Designing a helical minibinder against an FrmR family regulator

How does a small protein grip a surface that is both oily and charged? The target, a DNA-binding transcriptional regulator of the FrmR family from Euzebya, presents a largely helical site where leucines and phenylalanines lie among glutamates, arginines and lysines. A binder has to cover the hydrophobic groups without stranding the charges away from water or a partner.

Target sequence: MNTDRIPTEARADAIKRLRRAAGQLQAVARVLEEGGGDCVAVLRQLAAGKAAAERAGLKLLSAGLVECLTEAREDDLSTEEFEKLFMTLA

Starting binder, 66 residues: SPVEKVKALKDRLAKQFAEQQARKKAAILAAGDEIKPDQLQALKNKDPLVAEFNKDTVEQVEKKMQ

All structures and outcomes here come from computer prediction, and none is measured. Each mutant is built on and compared with the reference, the best design so far. Mutations always refer to the binder.

What happens with T57->E? In the binder's second helix, T57 hydrogen-bonds to target S62 and rests against L65. Result: predicted binding is weaker, and no reliable bound arrangement emerges. Glutamate is probably too long and too charged for a spot beside a leucine.

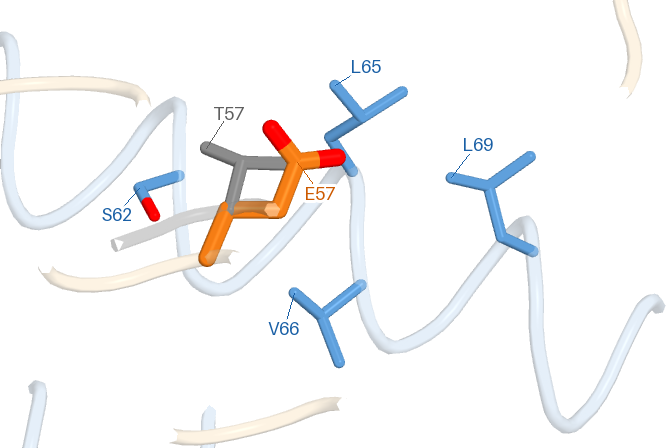
T57->E near target S62, L65, V66 and L69, with the old side chain gray, the new one orange and target residues blue. Each close-up shows one of several predicted models, with close polar atoms joined by dashes; some don't hold up in repeat predictions, and the text doesn't count them.

How about K5->A + L13->M + D47->E? In the first helix, K5 grazes target L69 and L13 lies against E83 and F86, while D47, in the second, has no lasting partner. Result: predicted binding is essentially unchanged. The new residues keep much the same contacts, though elsewhere binder K46 gains a hydrogen bond to the backbone of target A90 and binder E52 stops packing against target K59. These mutations are not kept.

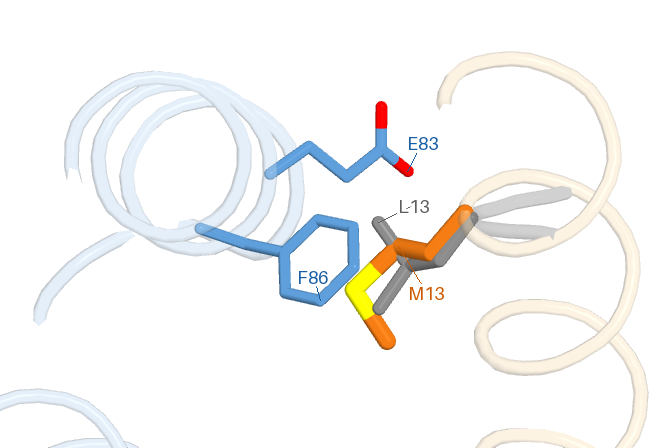
L13->M beside target E83 and F86.

What does L9->A do? Binder L9, in the first helix, nestles against target L65 and E83. Result: the mutation is expected to hurt. The complex becomes uncertain, plausibly because alanine is too short to fill the space that leucine occupies.

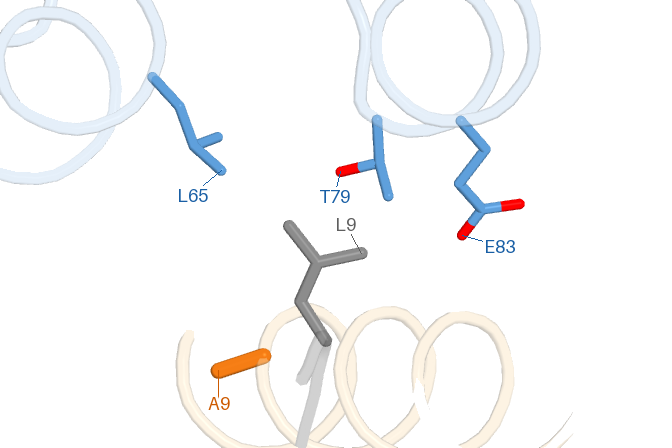
L9->A overlaid on the reference pose, with target L65, T79 and E83.

Where does K64->Q lead? Near the end of the second helix, K64 forms salt bridges with target E67 and E71, and both hydrogen-bonds to and leans on T70. Result: a predicted loss, with no dependable placement of the binder. Glutamine can still hydrogen-bond, so the missing positive charge is a likely cause.

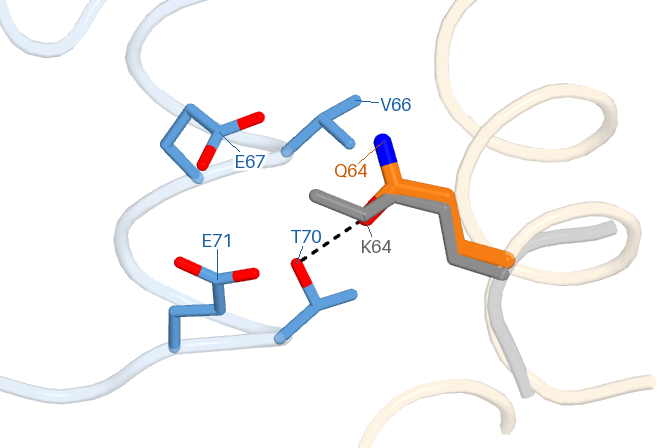
K64->Q near target V66, E67, T70 and E71.

And K64->G, at the same lysine beside target E67, T70 and E71? Result: predicted binding is again weaker, and the binding geometry is unresolved. Glycine offers neither charge nor reach, and it tends to loosen helices. The starting design remains the reference.

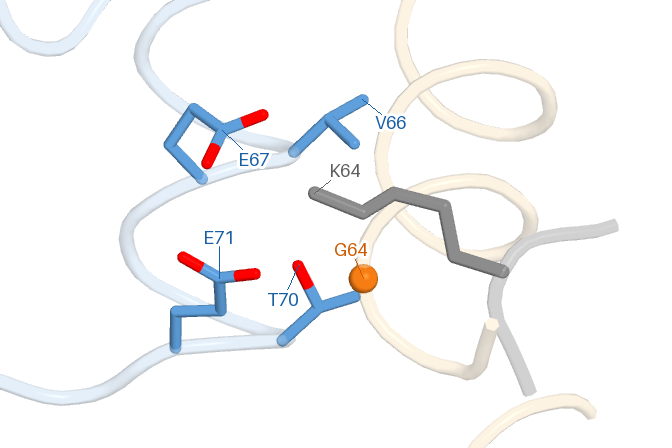
K64->G overlaid on the reference pose, with target V66, E67, T70 and E71.

What follows from P2->V + K46->S + F53->L? Binder P2 only brushes target L69 and T70. In the second helix, K46 pairs with target E54 and touches A90, while F53 sits among L58, L61, S62, L65 and F86. Result: the combination is expected to hurt, and it yields no trustworthy complex. Losing a salt bridge or shrinking a central aromatic group could each explain this.

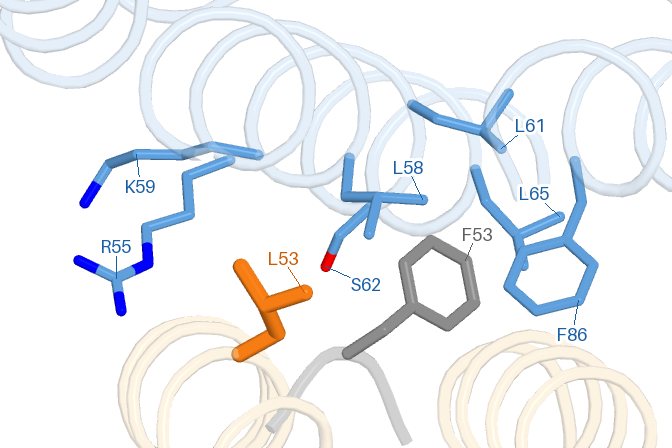
F53->L among target R55, L58, K59, L61, S62, L65 and F86.

How does L13->T + Q20->I + T57->S fare? Binder L13 meets target E83 and F86, Q20 rests on M87 farther along the first helix, and T57 contacts S62 and L65. Result: predicted binding weakens, and the binder's position is left in doubt. Threonine and serine both trim hydrophobic surface, and isoleucine removes a polar tip, but their effects cannot be separated.

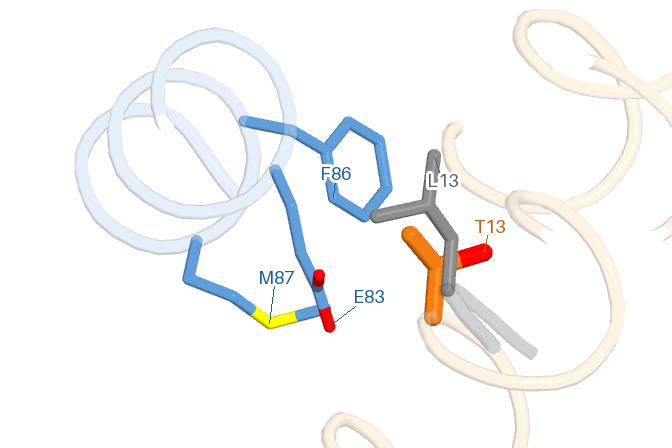
L13->T beside target E83, F86 and M87.

What of Q20->Y alone, replacing the glutamine that lies against target M87? Result: a predicted loss, without a credible bound structure. A broad, rigid ring may fit this edge of the site less well than a slender, flexible chain.

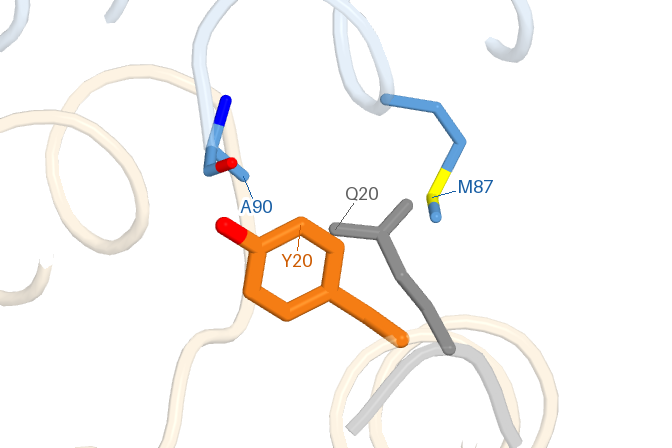
Q20->Y overlaid on the reference pose, with target M87 and A90.

What comes of L49->D? Binder L49, in the second helix, lies against target R55 and L58. Result: predicted binding is stronger. D49 gives up L58 but stays against R55 and forms a salt bridge with it. Binder E52 loses its own bridge to R55 and its packing on target K59, while binder K5 settles onto target L69. Position 49 appears well placed to answer the arginine's charge, which leucine cannot do. This mutant becomes the reference.

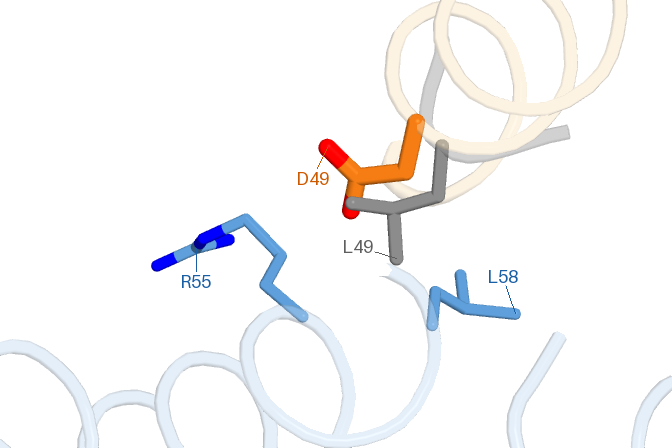
L49->D beside target R55 and L58.

How does L9->Y compare, replacing the leucine that touches target L65 and E83? Result: the mutation is expected to hurt. Y9 packs against target L65, L69 and T79 and hydrogen-bonds to T79, while binder R12 takes up packing against E83. These contacts do not explain the loss. Since alanine also fares worse, the position may need something close to leucine's size and shape.

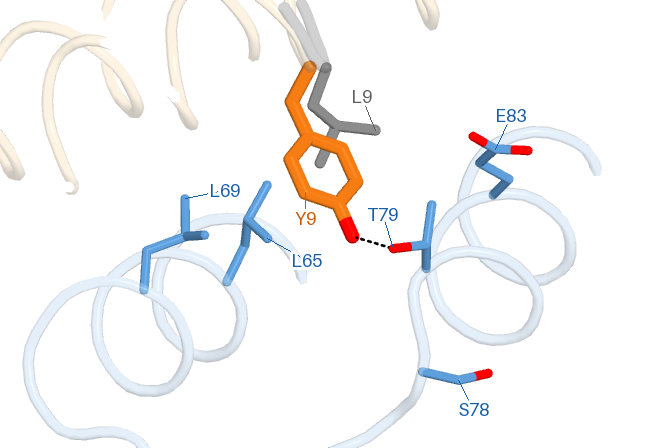
L9->Y among target L65, L69, S78, T79 and E83.

What does L13->M do by itself, where leucine meets target E83 and F86? Result: no appreciable change in predicted binding. Methionine touches the same residues and seems an equivalent hydrophobic filler. The reference keeps its leucine.

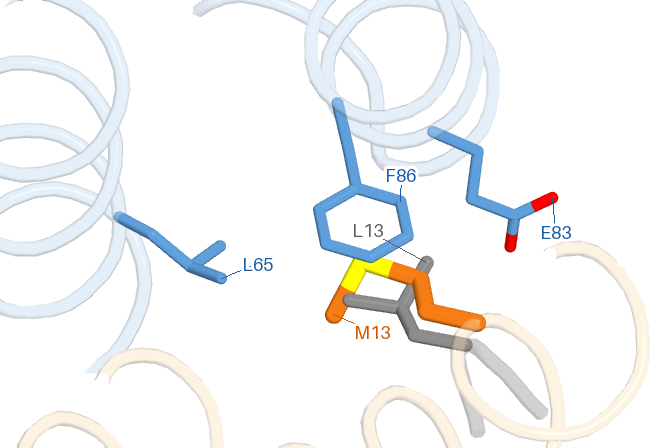
L13->M with target L65, E83 and F86.

What about Q16->L + F53->Y + K64->R? In the first helix, Q16 hydrogen-bonds to target E83 and touches M87. In the current reference, F53 contacts target L58, L61, S62 and F86, and K64 engages E67 and T70. Result: a large predicted loss, with no convincing complex. Leucine cannot make Q16's hydrogen bond, tyrosine brings a hydroxyl into mostly oily surroundings, and arginine keeps the charge but reshapes it. Any of these could contribute.

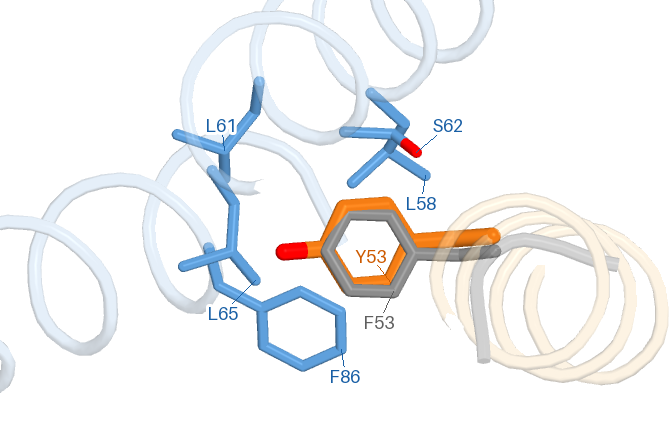
F53->Y among target L58, L61, S62, L65 and F86.

Where does L13->M + Q16->Y + V61->F take the design? Binder L13 and Q16 share target E83 and touch F86 and M87 respectively, while V61, in the second helix, sits against V66 and T70. Result: predicted binding is much weaker, and no clear docking arrangement is found. Methionine alone is neutral, so suspicion falls on the new rings, either of which might crowd the interface.

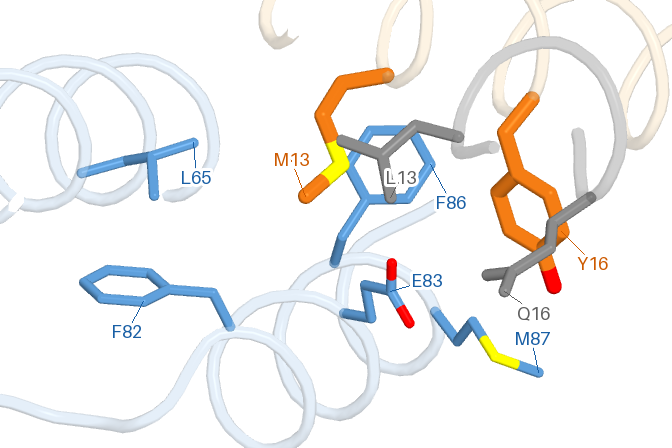
L13->M and Q16->Y near target L65, F82, E83, F86 and M87.

What is the effect of Q20->S + F53->T + K64->M? Binder Q20 touches target M87, F53 fills the patch around L58, L61 and F86, and K64 pairs with E67 beside T70. Result: the set is expected to hurt badly, and the bound structure is indeterminate. It shortens one side chain, removes a ring and erases a charge, so the damage may be spread across the interface.

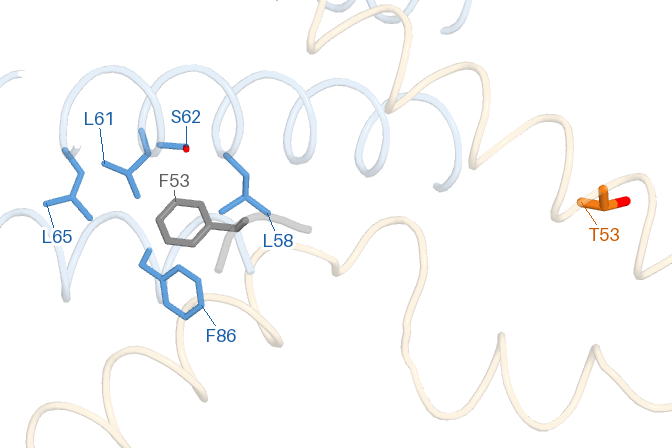
F53->T overlaid on the reference pose, with target L58, L61, S62, L65 and F86.

What happens with L13->M + Q20->K + N54->F? Binder L13 rests on target E83 and F86, and Q20 on M87, while N54, in the second helix, makes no persistent contact. Result: a large predicted gain. M13 now also reaches target F82, K20 stays against M87 while hydrogen-bonding to the backbone of M87 and A90, and F54 packs against F86. Binder K5 loses its hold on target L69.

Lysine plausibly suits the free carbonyl groups at the end of the target's last helix, and phenylalanine adds cover for an aromatic neighbour. Because L13->M alone is neutral, these two are the likelier contributors, though neither is tested separately. All three mutations enter the reference.

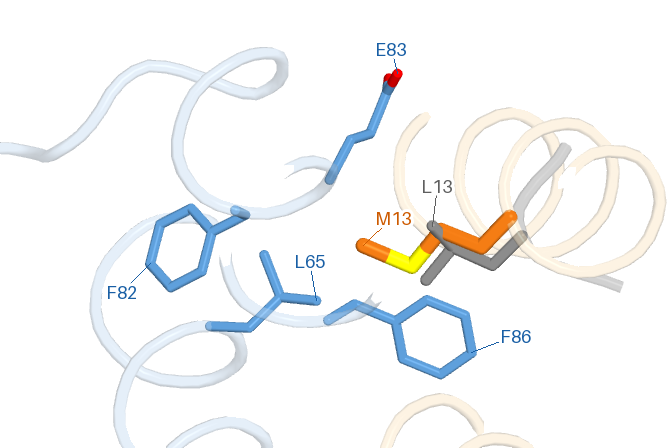
L13->M with target L65, F82, E83 and F86.

What comes of E4->A + D33->G + P48->K? These binder residues lie in the first helix, the connecting loop and the second helix respectively, and none has a regular partner on the target. Result: predicted binding is stronger. The new residues make no lasting contacts either, but binder K5 returns to target L69, binder D38 forms a salt bridge with target R44, and binder V50 reaches target A90. The effect is presumably indirect, perhaps through the binder's shape or its more positive charge, and no single mutation can be credited. All three are kept.

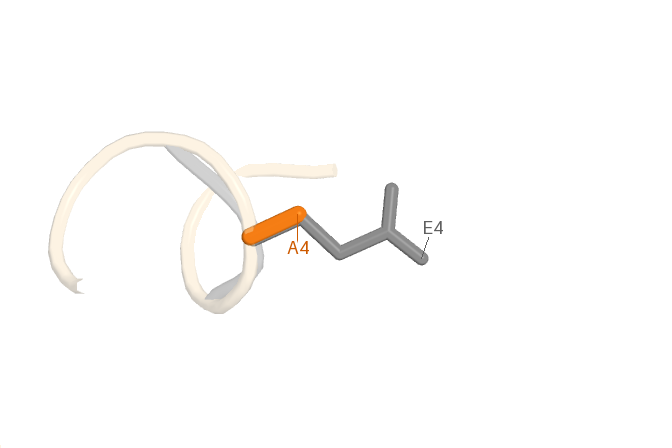
E4->A, with no target residue close enough to be drawn.

This last reference is the best design overall, carrying E4->A + L13->M + Q20->K + D33->G + P48->K + L49->D + N54->F. Its interface is modelled with confidence, and its predicted binding is much stronger than the starting design's.

Final binder: SPVAKVKALKDRMAKQFAEKQARKKAAILAAGGEIKPDQLQALKNKDKDVAEFFKDTVEQVEKKMQ

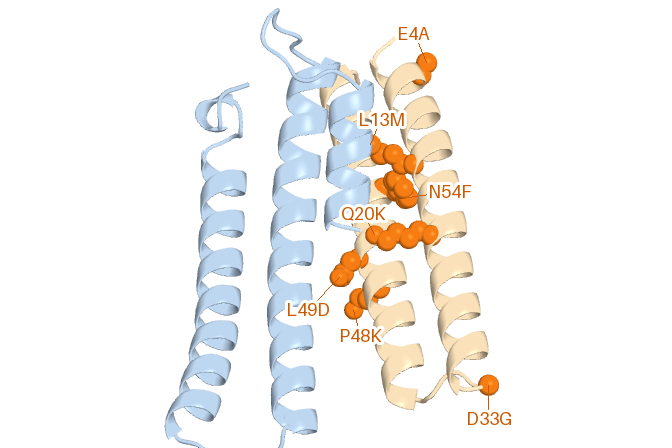
The whole final complex, with the target pale blue, the binder pale orange and side chains that differ from the start as orange spheres.

So what does this target want? The predictions favor a closely fitted hydrophobic centre: binder L9 against target L65, leucine or methionine at binder position 13, and phenylalanines at 53 and 54 around target F86, with F53 also reaching L58 and L61. Compact binder residues T57 and V61 meet target S62 and V66 respectively. Around this centre, the predictions favor complementary polar groups: binder D49 for target R55, K64 for E67, K46 for E54, E52 and D56 for K59, D38 for R44, R12 and Q16 for E83, and K20 for the backbone at the target's C-terminus. Several of these preferences rest only on modelled contacts or grouped mutations.

The clearest things to avoid, each a predicted loss on its own, are alanine or tyrosine at binder position 9, tyrosine at 20, glutamate at 57, and glutamine or glycine in place of K64. Every mutant that replaces F53 or Q16 also fares worse, though always alongside other mutations.